The target is a DUF4426 domain-containing protein from Hahella.

Target sequence: MKLFTTFFRSTFYSALVLLALTLVGRPALAEQKQVFGDYEIHYIALPTTILDPEVATRYELPRSKSTGFVNISVLKKQEDGSMRAVSAFIRGKVNNPVQQSRSLDFRRINEGDALYQIAQFWYSQGEVLTFQLEIQADPNQGPFSLRFHQELFPQ

Starting minibinder sequence: DKELIKILIKMAKENLPIIQTLAKKKSNGDPSVSMDDVVKANYIAQDFLEVLEELVEEEGDEELKKIIEELIEKFKKLKKILQKLIFR

Predicted structure:
């Protein structure tokens, strides 16, 4: 059986080499964001399996092939044209394709100049999830409504 | 078998600075680097790390072993940077 395991190792290394070549020279892709006047809402949803174990522990996002997290940053344009992270109240839900709805429980993370919010959710691999969020960032305006779709695959 | 290991080491050495440059550009706000690029770079760095950690356990040549160990440490540091970039 040693010849068999040697063959699988060689094939595995060859596949790794081919995958490593995909990164070079790729053009920029637009970041996921939506603009509301002077505010930009940046968002991304990812599987928890992308996180290293120590990172998952730090952010209280237990790794599982059945869980993802959503990261929301609320930025406000300053008079000098720069963007600054600001506090907001975020509520929302995530729906799977069969209309099952789950509320998102957002937690604030403050790391120096970075201020963002995360929420964990359950998903099944290959489902196109629909996120519906309300973001109250300005006391003089009603909440911003953000809706987006995301498909997740665990690593 | 020793030739395959040397090829993998060479590819790790060549790809490390490419991913480091990508991470630096993203850290500096360069719009040419997307979050999708960061996510892909994280998976590629993890794949290199897993292969290198397997090789270092099996390698008997002390000079190659030292080279692999140095690459492992560099990829670990790079992964920490990429993980931080996922949280903005």
């Amino acid at each position: 059986m040693k010849l068999f395991t040697t063959f699988f190792r060689s094939t595995f290394y060859s596949a790794l080499v081919l995958l490593a070549l995909t990164l070079v020279g790729r053009p920029a892709l637009a970041e996921q964001k939506q603009v509301f006047g002077d505010y930009e809402i940046h968002y991304i949803a990812l599987p928890t399996t992308i996180l290293d174990p120590e990172v998952a522990t730090r952010y209280e996002l237990p790794r599982s092939k059945s869980t993802g997290f959503v990261n929301i940053s609320v930025l406000k344009k300053q008079e000098d044209g720069s963007m600054r992270a600001v506090s907001a109240f975020i509520r929302g839900k995530v729906n799977n394709p069969v209309q099952q709805s789950r509320s998102l429980d957002f937690r604030r993370i403050n790391e120096g100049d970075a201020l963002y919010q995360i929420a964990q959710f359950w998903y099944s691999q290959g489902e196109v999830l629909t996120f519906q969020l309300e973001i109250q960032a300005d006391p003089n305006q009603g909440p911003f409504s953000l809706r987006f779709h995301q498909e997740l695959f665990p690593q | 078998d020793k030739e395959l290991i040397k090829i993998l080491i060479k590819m790790a050495k060549e790809n490390l600075p490419i991913i480091q440059t990508l991470a630096k550009k993203k850290s500096n706000g360069d719009p040419s680097v997307s979050m999708d690029d960061v996510v892909k770079a994280n998976y590629i760095a993890q794949d290199f790390l897993e292969v290198l950690e397997e090789l270092v356990e099996e390698e008997g040549d002390e000079e190659l072993k030292k080279i692999i160990e140095e690459l492992i440490e560099k990829f670990k540091k790079l992964k920490k940077i990429l993980q931080k970039l996922i949280f903005r």

All structures and binding outcomes here are computed predictions, and none has been measured experimentally.

## Mutant 1: A41V/E54Q

For A41V/E54Q, predicted binding is essentially unchanged from the template, the best design so far (here the starting sequence). Both positions lie in binder helix 2 and initially make no lasting target contact. Val41 still makes none, while Gln54 hydrogen-bonds to target Ser14 in a shifted pose, with no evident benefit. The template is retained.

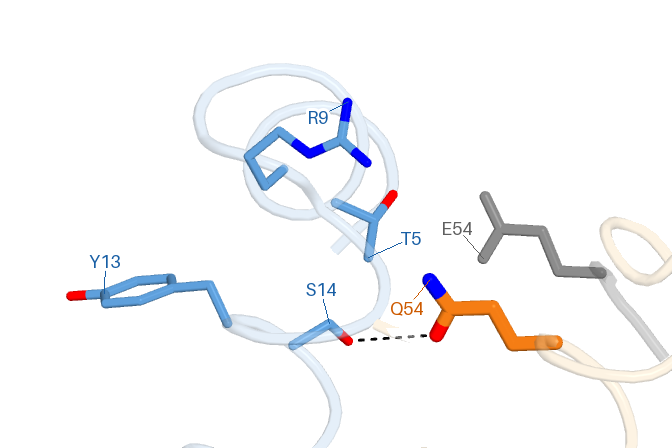
E54Q near target Arg9, Tyr13 and Ser14, with the old side chain gray, the new one orange and target residues blue. Throughout, dashed lines are the polar contacts of just the one model drawn; the text goes by what most predictions agree on, which may be fewer bonds.

## Mutant 2: Y43A/E58Y

For Y43A/E58Y, modelled binding deteriorates. In helix 2, Tyr43 rests against target Ile50 and Gln155, whereas the small Ala43 only grazes Gln155. Tyr58 loses the marginal contact of Glu58 with target Arg9, and the pose shifts. Either loss could contribute, and neither mutation is kept.

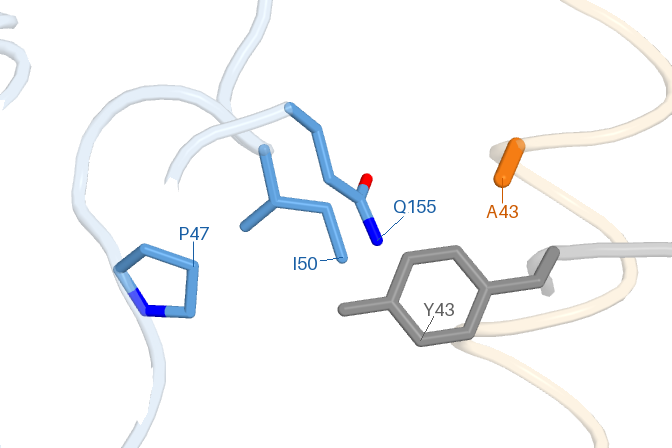
Y43A beside target Pro47, Ile50 and Gln155.

## Mutant 3: L55A

The L55A mutant is predicted to bind about as strongly as the template. Leu55, in helix 2, has no stable target contact, and Ala55 just brushes target Phe12 as the pose shifts. The leucine appears dispensable for the interface, but the template stays unchanged.

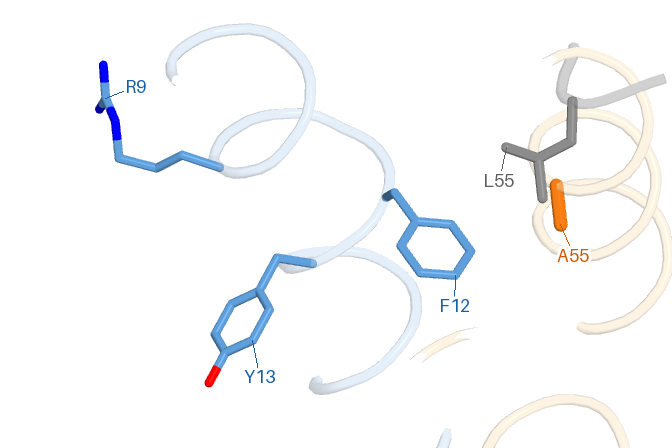
L55A near target Arg9, Phe12 and Tyr13.

## Mutant 4: I18R/F48Y

The model suggests that I18R/F48Y leaves affinity roughly where it was. Position 18, in binder helix 1, engages the target with neither side chain. In helix 2, Tyr48 meets target Leu18 in a shifted pose, a contact Phe48 lacks. This added packing brings no net gain, and the pair is set aside.

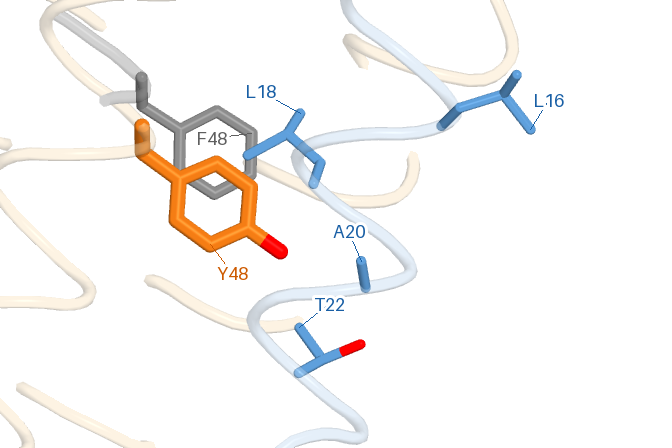
F48Y near target Leu16, Leu18 and Thr22.

## Mutant 5: Y43R/R88E

With Y43R/R88E, the binder is predicted to bind far less tightly. The mutations replace the tyrosine that contacts target Ile50 and Gln155 and reverse the charge of the C-terminal residue, which lightly touches target Asn71 and Ser73. The mutant cannot be placed reliably on the target, so its contacts offer no explanation. It is discarded.

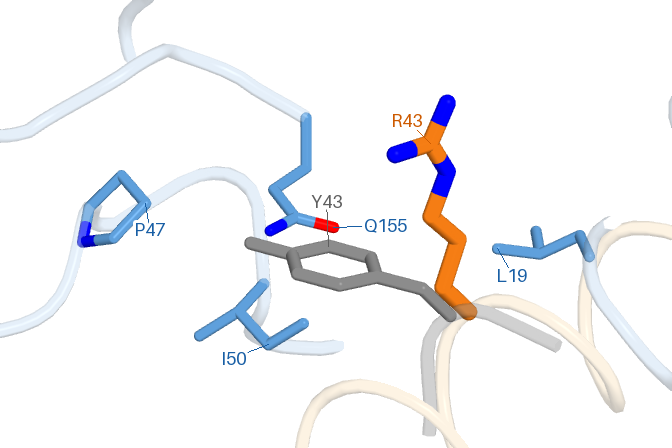
Y43R with target Pro47, Ile50 and Gln155.

## Mutant 6: K26R/M35Q

For K26R/M35Q, the predicted change in binding is an increase. Arg26 in binder helix 1, like the lysine before it, has no persistent target contact. Gln35 in helix 2 preserves the packing of Met35 against target Ile44.

The pose shifts, however: the backbone hydrogen bond to target Asn71 passes from binder Ile86 to Phe87, and binder Arg88 settles against target Ala114. Better seating of the C-terminus may explain the gain, which cannot be assigned to either mutation alone. This mutant becomes the template.

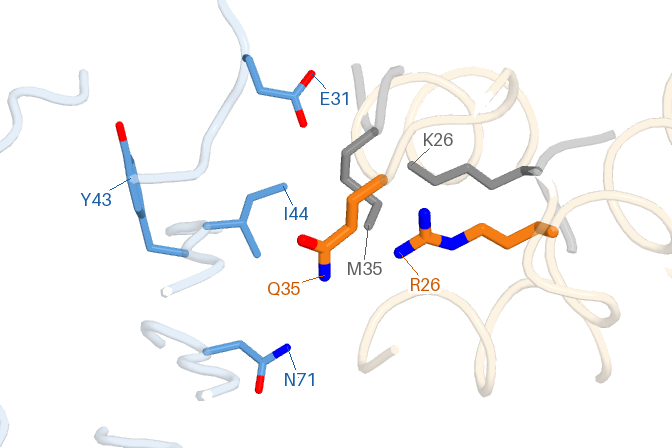
K26R/M35Q with target Glu31, Tyr43, Ile44 and Asn71.

## Mutant 7: K79R

For K79R, computed binding weakens. Lysine and arginine at this helix 3 position both form a salt bridge with target Asp52, so the contacts do not explain the loss. The broader guanidinium group may fit less well. Lys79 stays.

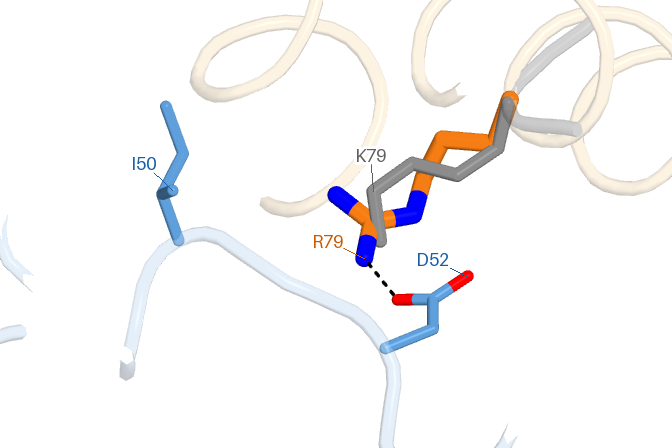
K79R beside target Ile50 and Asp52.

## Mutant 8: Y43L/Q83L

The Y43L/Q83L mutant is expected to bind more weakly than the template. Leu43 keeps contact with target Gln155 but loses Ile50. In helix 3, Gln83 hydrogen-bonds to the backbone of target Ile50 and Asp52 and lies against Leu51, Asp52 and Val55. Leu83, whose side chain cannot hydrogen-bond, retains only Leu51, and the binder adopts a different pose. Losing this polar anchor is a plausible cause, though it is not tested alone. Both mutations are dropped.

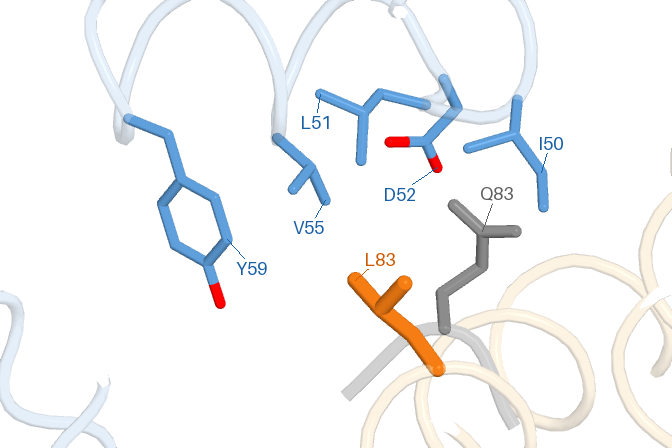
Q83L among target Ile50, Leu51, Asp52 and Val55.

## Mutant 9: D1G/E58F

The model suggests that D1G/E58F lowers affinity. The binder's first residue makes no sustained target contact in either form. In this template, Glu58 forms a salt bridge with target Arg9, whereas uncharged Phe58 only skims target Leu3 in a shifted pose. Together with mutant 2, this hints that the acidic group is more useful here than an aromatic ring. The template stands.

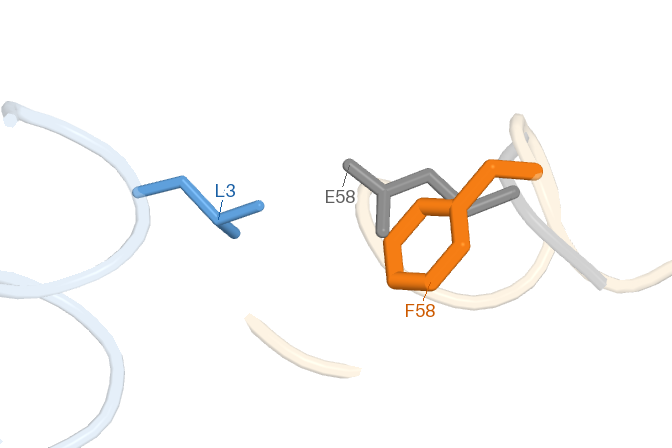
E58F near target Leu3, with the old binder superposed on the new pose.

## Mutant 10: L4F/Q46A

With L4F/Q46A, the binder appears in the model to bind less tightly. In helix 1, Leu4 packs against target Tyr13, while the larger Phe4 meets Phe12 instead. In helix 2, Ala46 loses the faint contact of Gln46 with target Asp52. The pose shifts, and these small changes identify no clear cause. Neither mutation is retained.

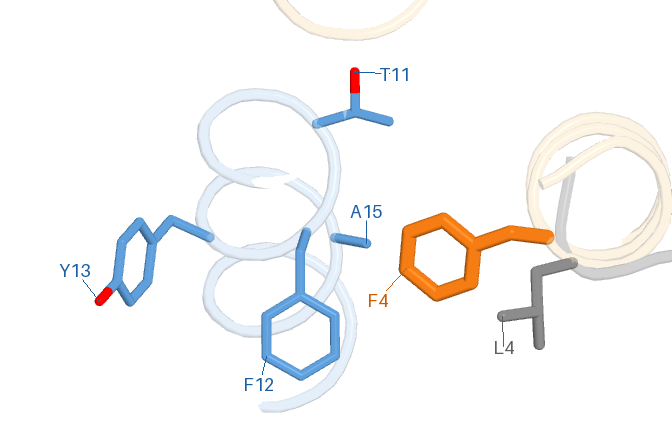
L4F beside target Phe12 and Tyr13.

## Mutant 11: K79Y/Q83L

For K79Y/Q83L, the predicted change in binding is a large decrease. Tyr79 gives up the salt bridge to target Asp52, although it packs against that residue and hydrogen-bonds to the backbone of Ile50 and Asp52. Leu83 touches target Leu51 and Val55 but loses the glutamine's hydrogen bonds, and the pose is different. The tyrosine apparently cannot replace the combined charge pairing and hydrogen bonding of Lys79 and Gln83, which both stay.

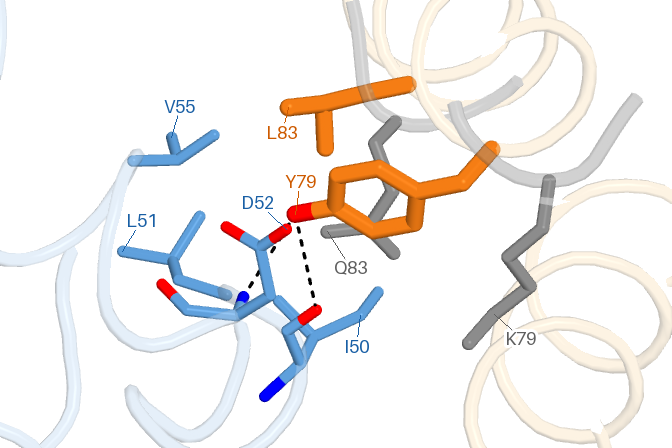
K79Y/Q83L with target Ile50, Leu51, Asp52 and Val55.

## Mutant 12: D36W/F48M

For D36W/F48M, modelled binding persists largely unchanged. In helix 2, Asp36 makes only slight contact with target Leu29, while Trp36 lies against target Ile44. Met48 reaches target Leu18 in the shifted pose, as Tyr48 does in mutant 4. Extra hydrophobic contact again yields no net benefit, and the template is kept.

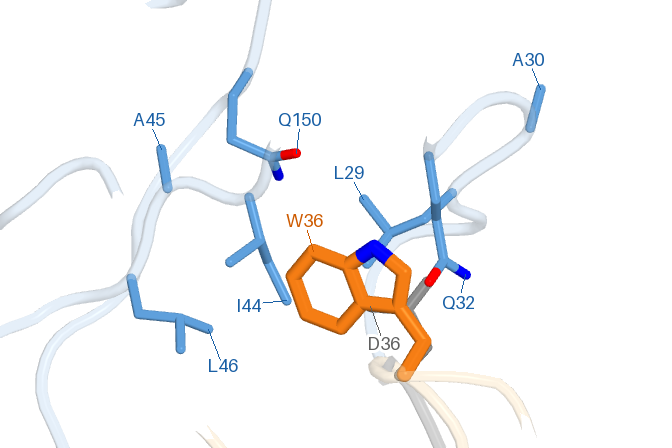
D36W near target Leu29, Gln32 and Ile44.

## Mutant 13: Y43R

The Y43R mutant is predicted to bind more strongly than the template, and replaces it. Arg43 loses the tyrosine's packing on target Ile50 and only grazes Gln155. The gains lie elsewhere: binder Ser34 and Asp37 hydrogen-bond to the backbone of target Leu29, and binder Asp36 to target Gln32. The benefit therefore seems indirect. It also points to R88E as the liability in mutant 5, although that mutant uses an earlier template.

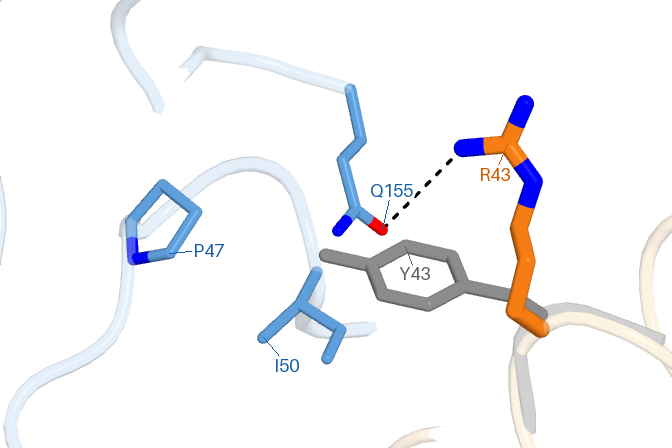
Y43R near target Pro47, Ile50 and Gln155.

## Mutant 14: D36Q/K40R

The model suggests that D36Q/K40R raises affinity. Asp36 touches target Leu29 and hydrogen-bonds to Gln32, whereas Gln36 packs against both and bonds to the backbone of Ala30. One turn along helix 2, Lys40 hardly reaches target Arg26, but Arg40 lies against target Leu23, Arg26 and Leu29 and hydrogen-bonds to the backbone of Pro27. These long polar side chains probably suit a loop that offers both hydrophobic groups and exposed backbone.

As the pose shifts, binder Met11 gains target Leu18 and Leu21, binder Asn15 hydrogen-bonds to target Thr22, and binder Leu4 leaves target Tyr13. The pair is carried forward together.

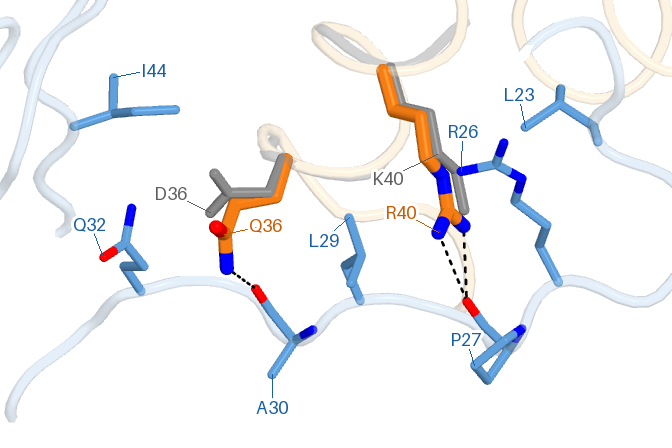
D36Q/K40R with target Leu23, Arg26, Pro27, Leu29, Ala30 and Gln32.

## Mutant 15: E54R

With E54R, the binder is predicted to bind about as tightly as before. Neither glutamate nor arginine holds a target contact here, which probably explains why the charge reversal is tolerated. Glu54 is retained.

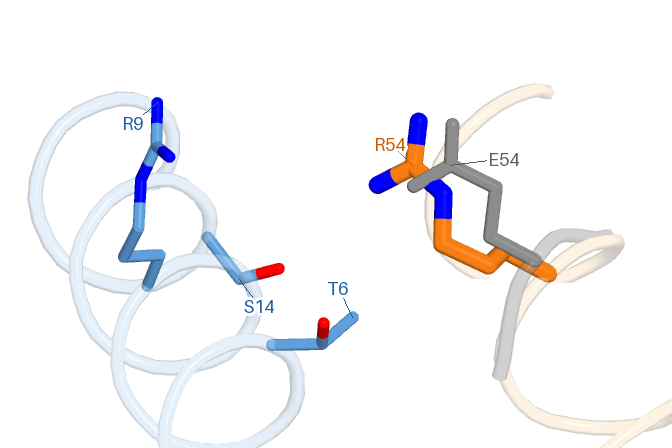
E54R near target Thr6, Arg9 and Ser14.

## Final design

The best design is mutant 14, which carries K26R/M35Q/D36Q/K40R/Y43R. Its interface is modelled with confidence, and its predicted binding is far better than that of the starting design.

Final sequence: DKELIKILIKMAKENLPIIQTLAKKRSNGDPSVSQQDVVRANRIAQDFLEVLEELVEEEGDEELKKIIEELIEKFKKLKKILQKLIFR

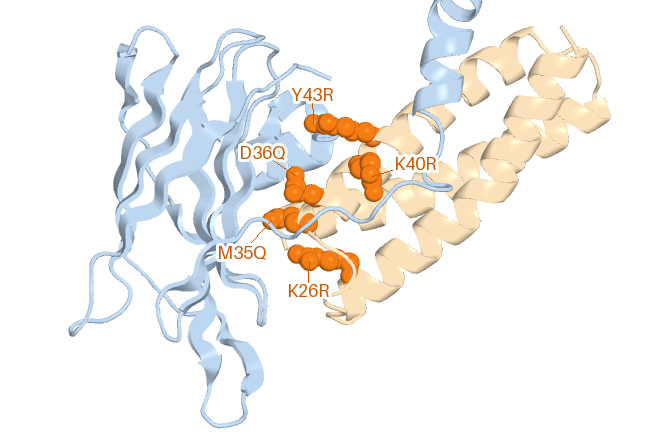
The final complex, with the target pale blue, the binder pale orange and side chains that differ from the start as orange spheres.

## What the predictions favor

At the binder's C-terminal end, the predictions favor lysine at 79 to pair with target Asp52, and glutamine at 83 to bond to the adjacent target backbone. Binder Phe87, never varied, supplies an aromatic ring that contacts target Leu51, Val55, Tyr59, Leu61, Phe69 and Tyr116. Binder Arg88 forms a final salt bridge with target Glu111, which argues for a positive charge there.

Along the target loop from Leu21 to Gln32, they favor polar side chains that both pack and hydrogen-bond, notably binder Gln36 and Arg40, supported by Asn15, Ser34 and Asp37. Binder Arg26 pairs with target Glu31, binder Gln35 covers target Ile44, and arginine is preferred to tyrosine at binder position 43. Hydrophobic binder residues Leu8, Met11, Ile18, Ile19, Ile44 and Phe48 cover the target stretch from Leu18 to Leu23.

The predictions disfavor arginine at binder position 79 and, with less certainty because each is tested only in a pair, tyrosine at 79, leucine at 83, glutamate at 88, aromatic residues at 4 or 58, and alanine or leucine at 43. The changes tried at 41, 48, 54 and 55 offer no predicted gain.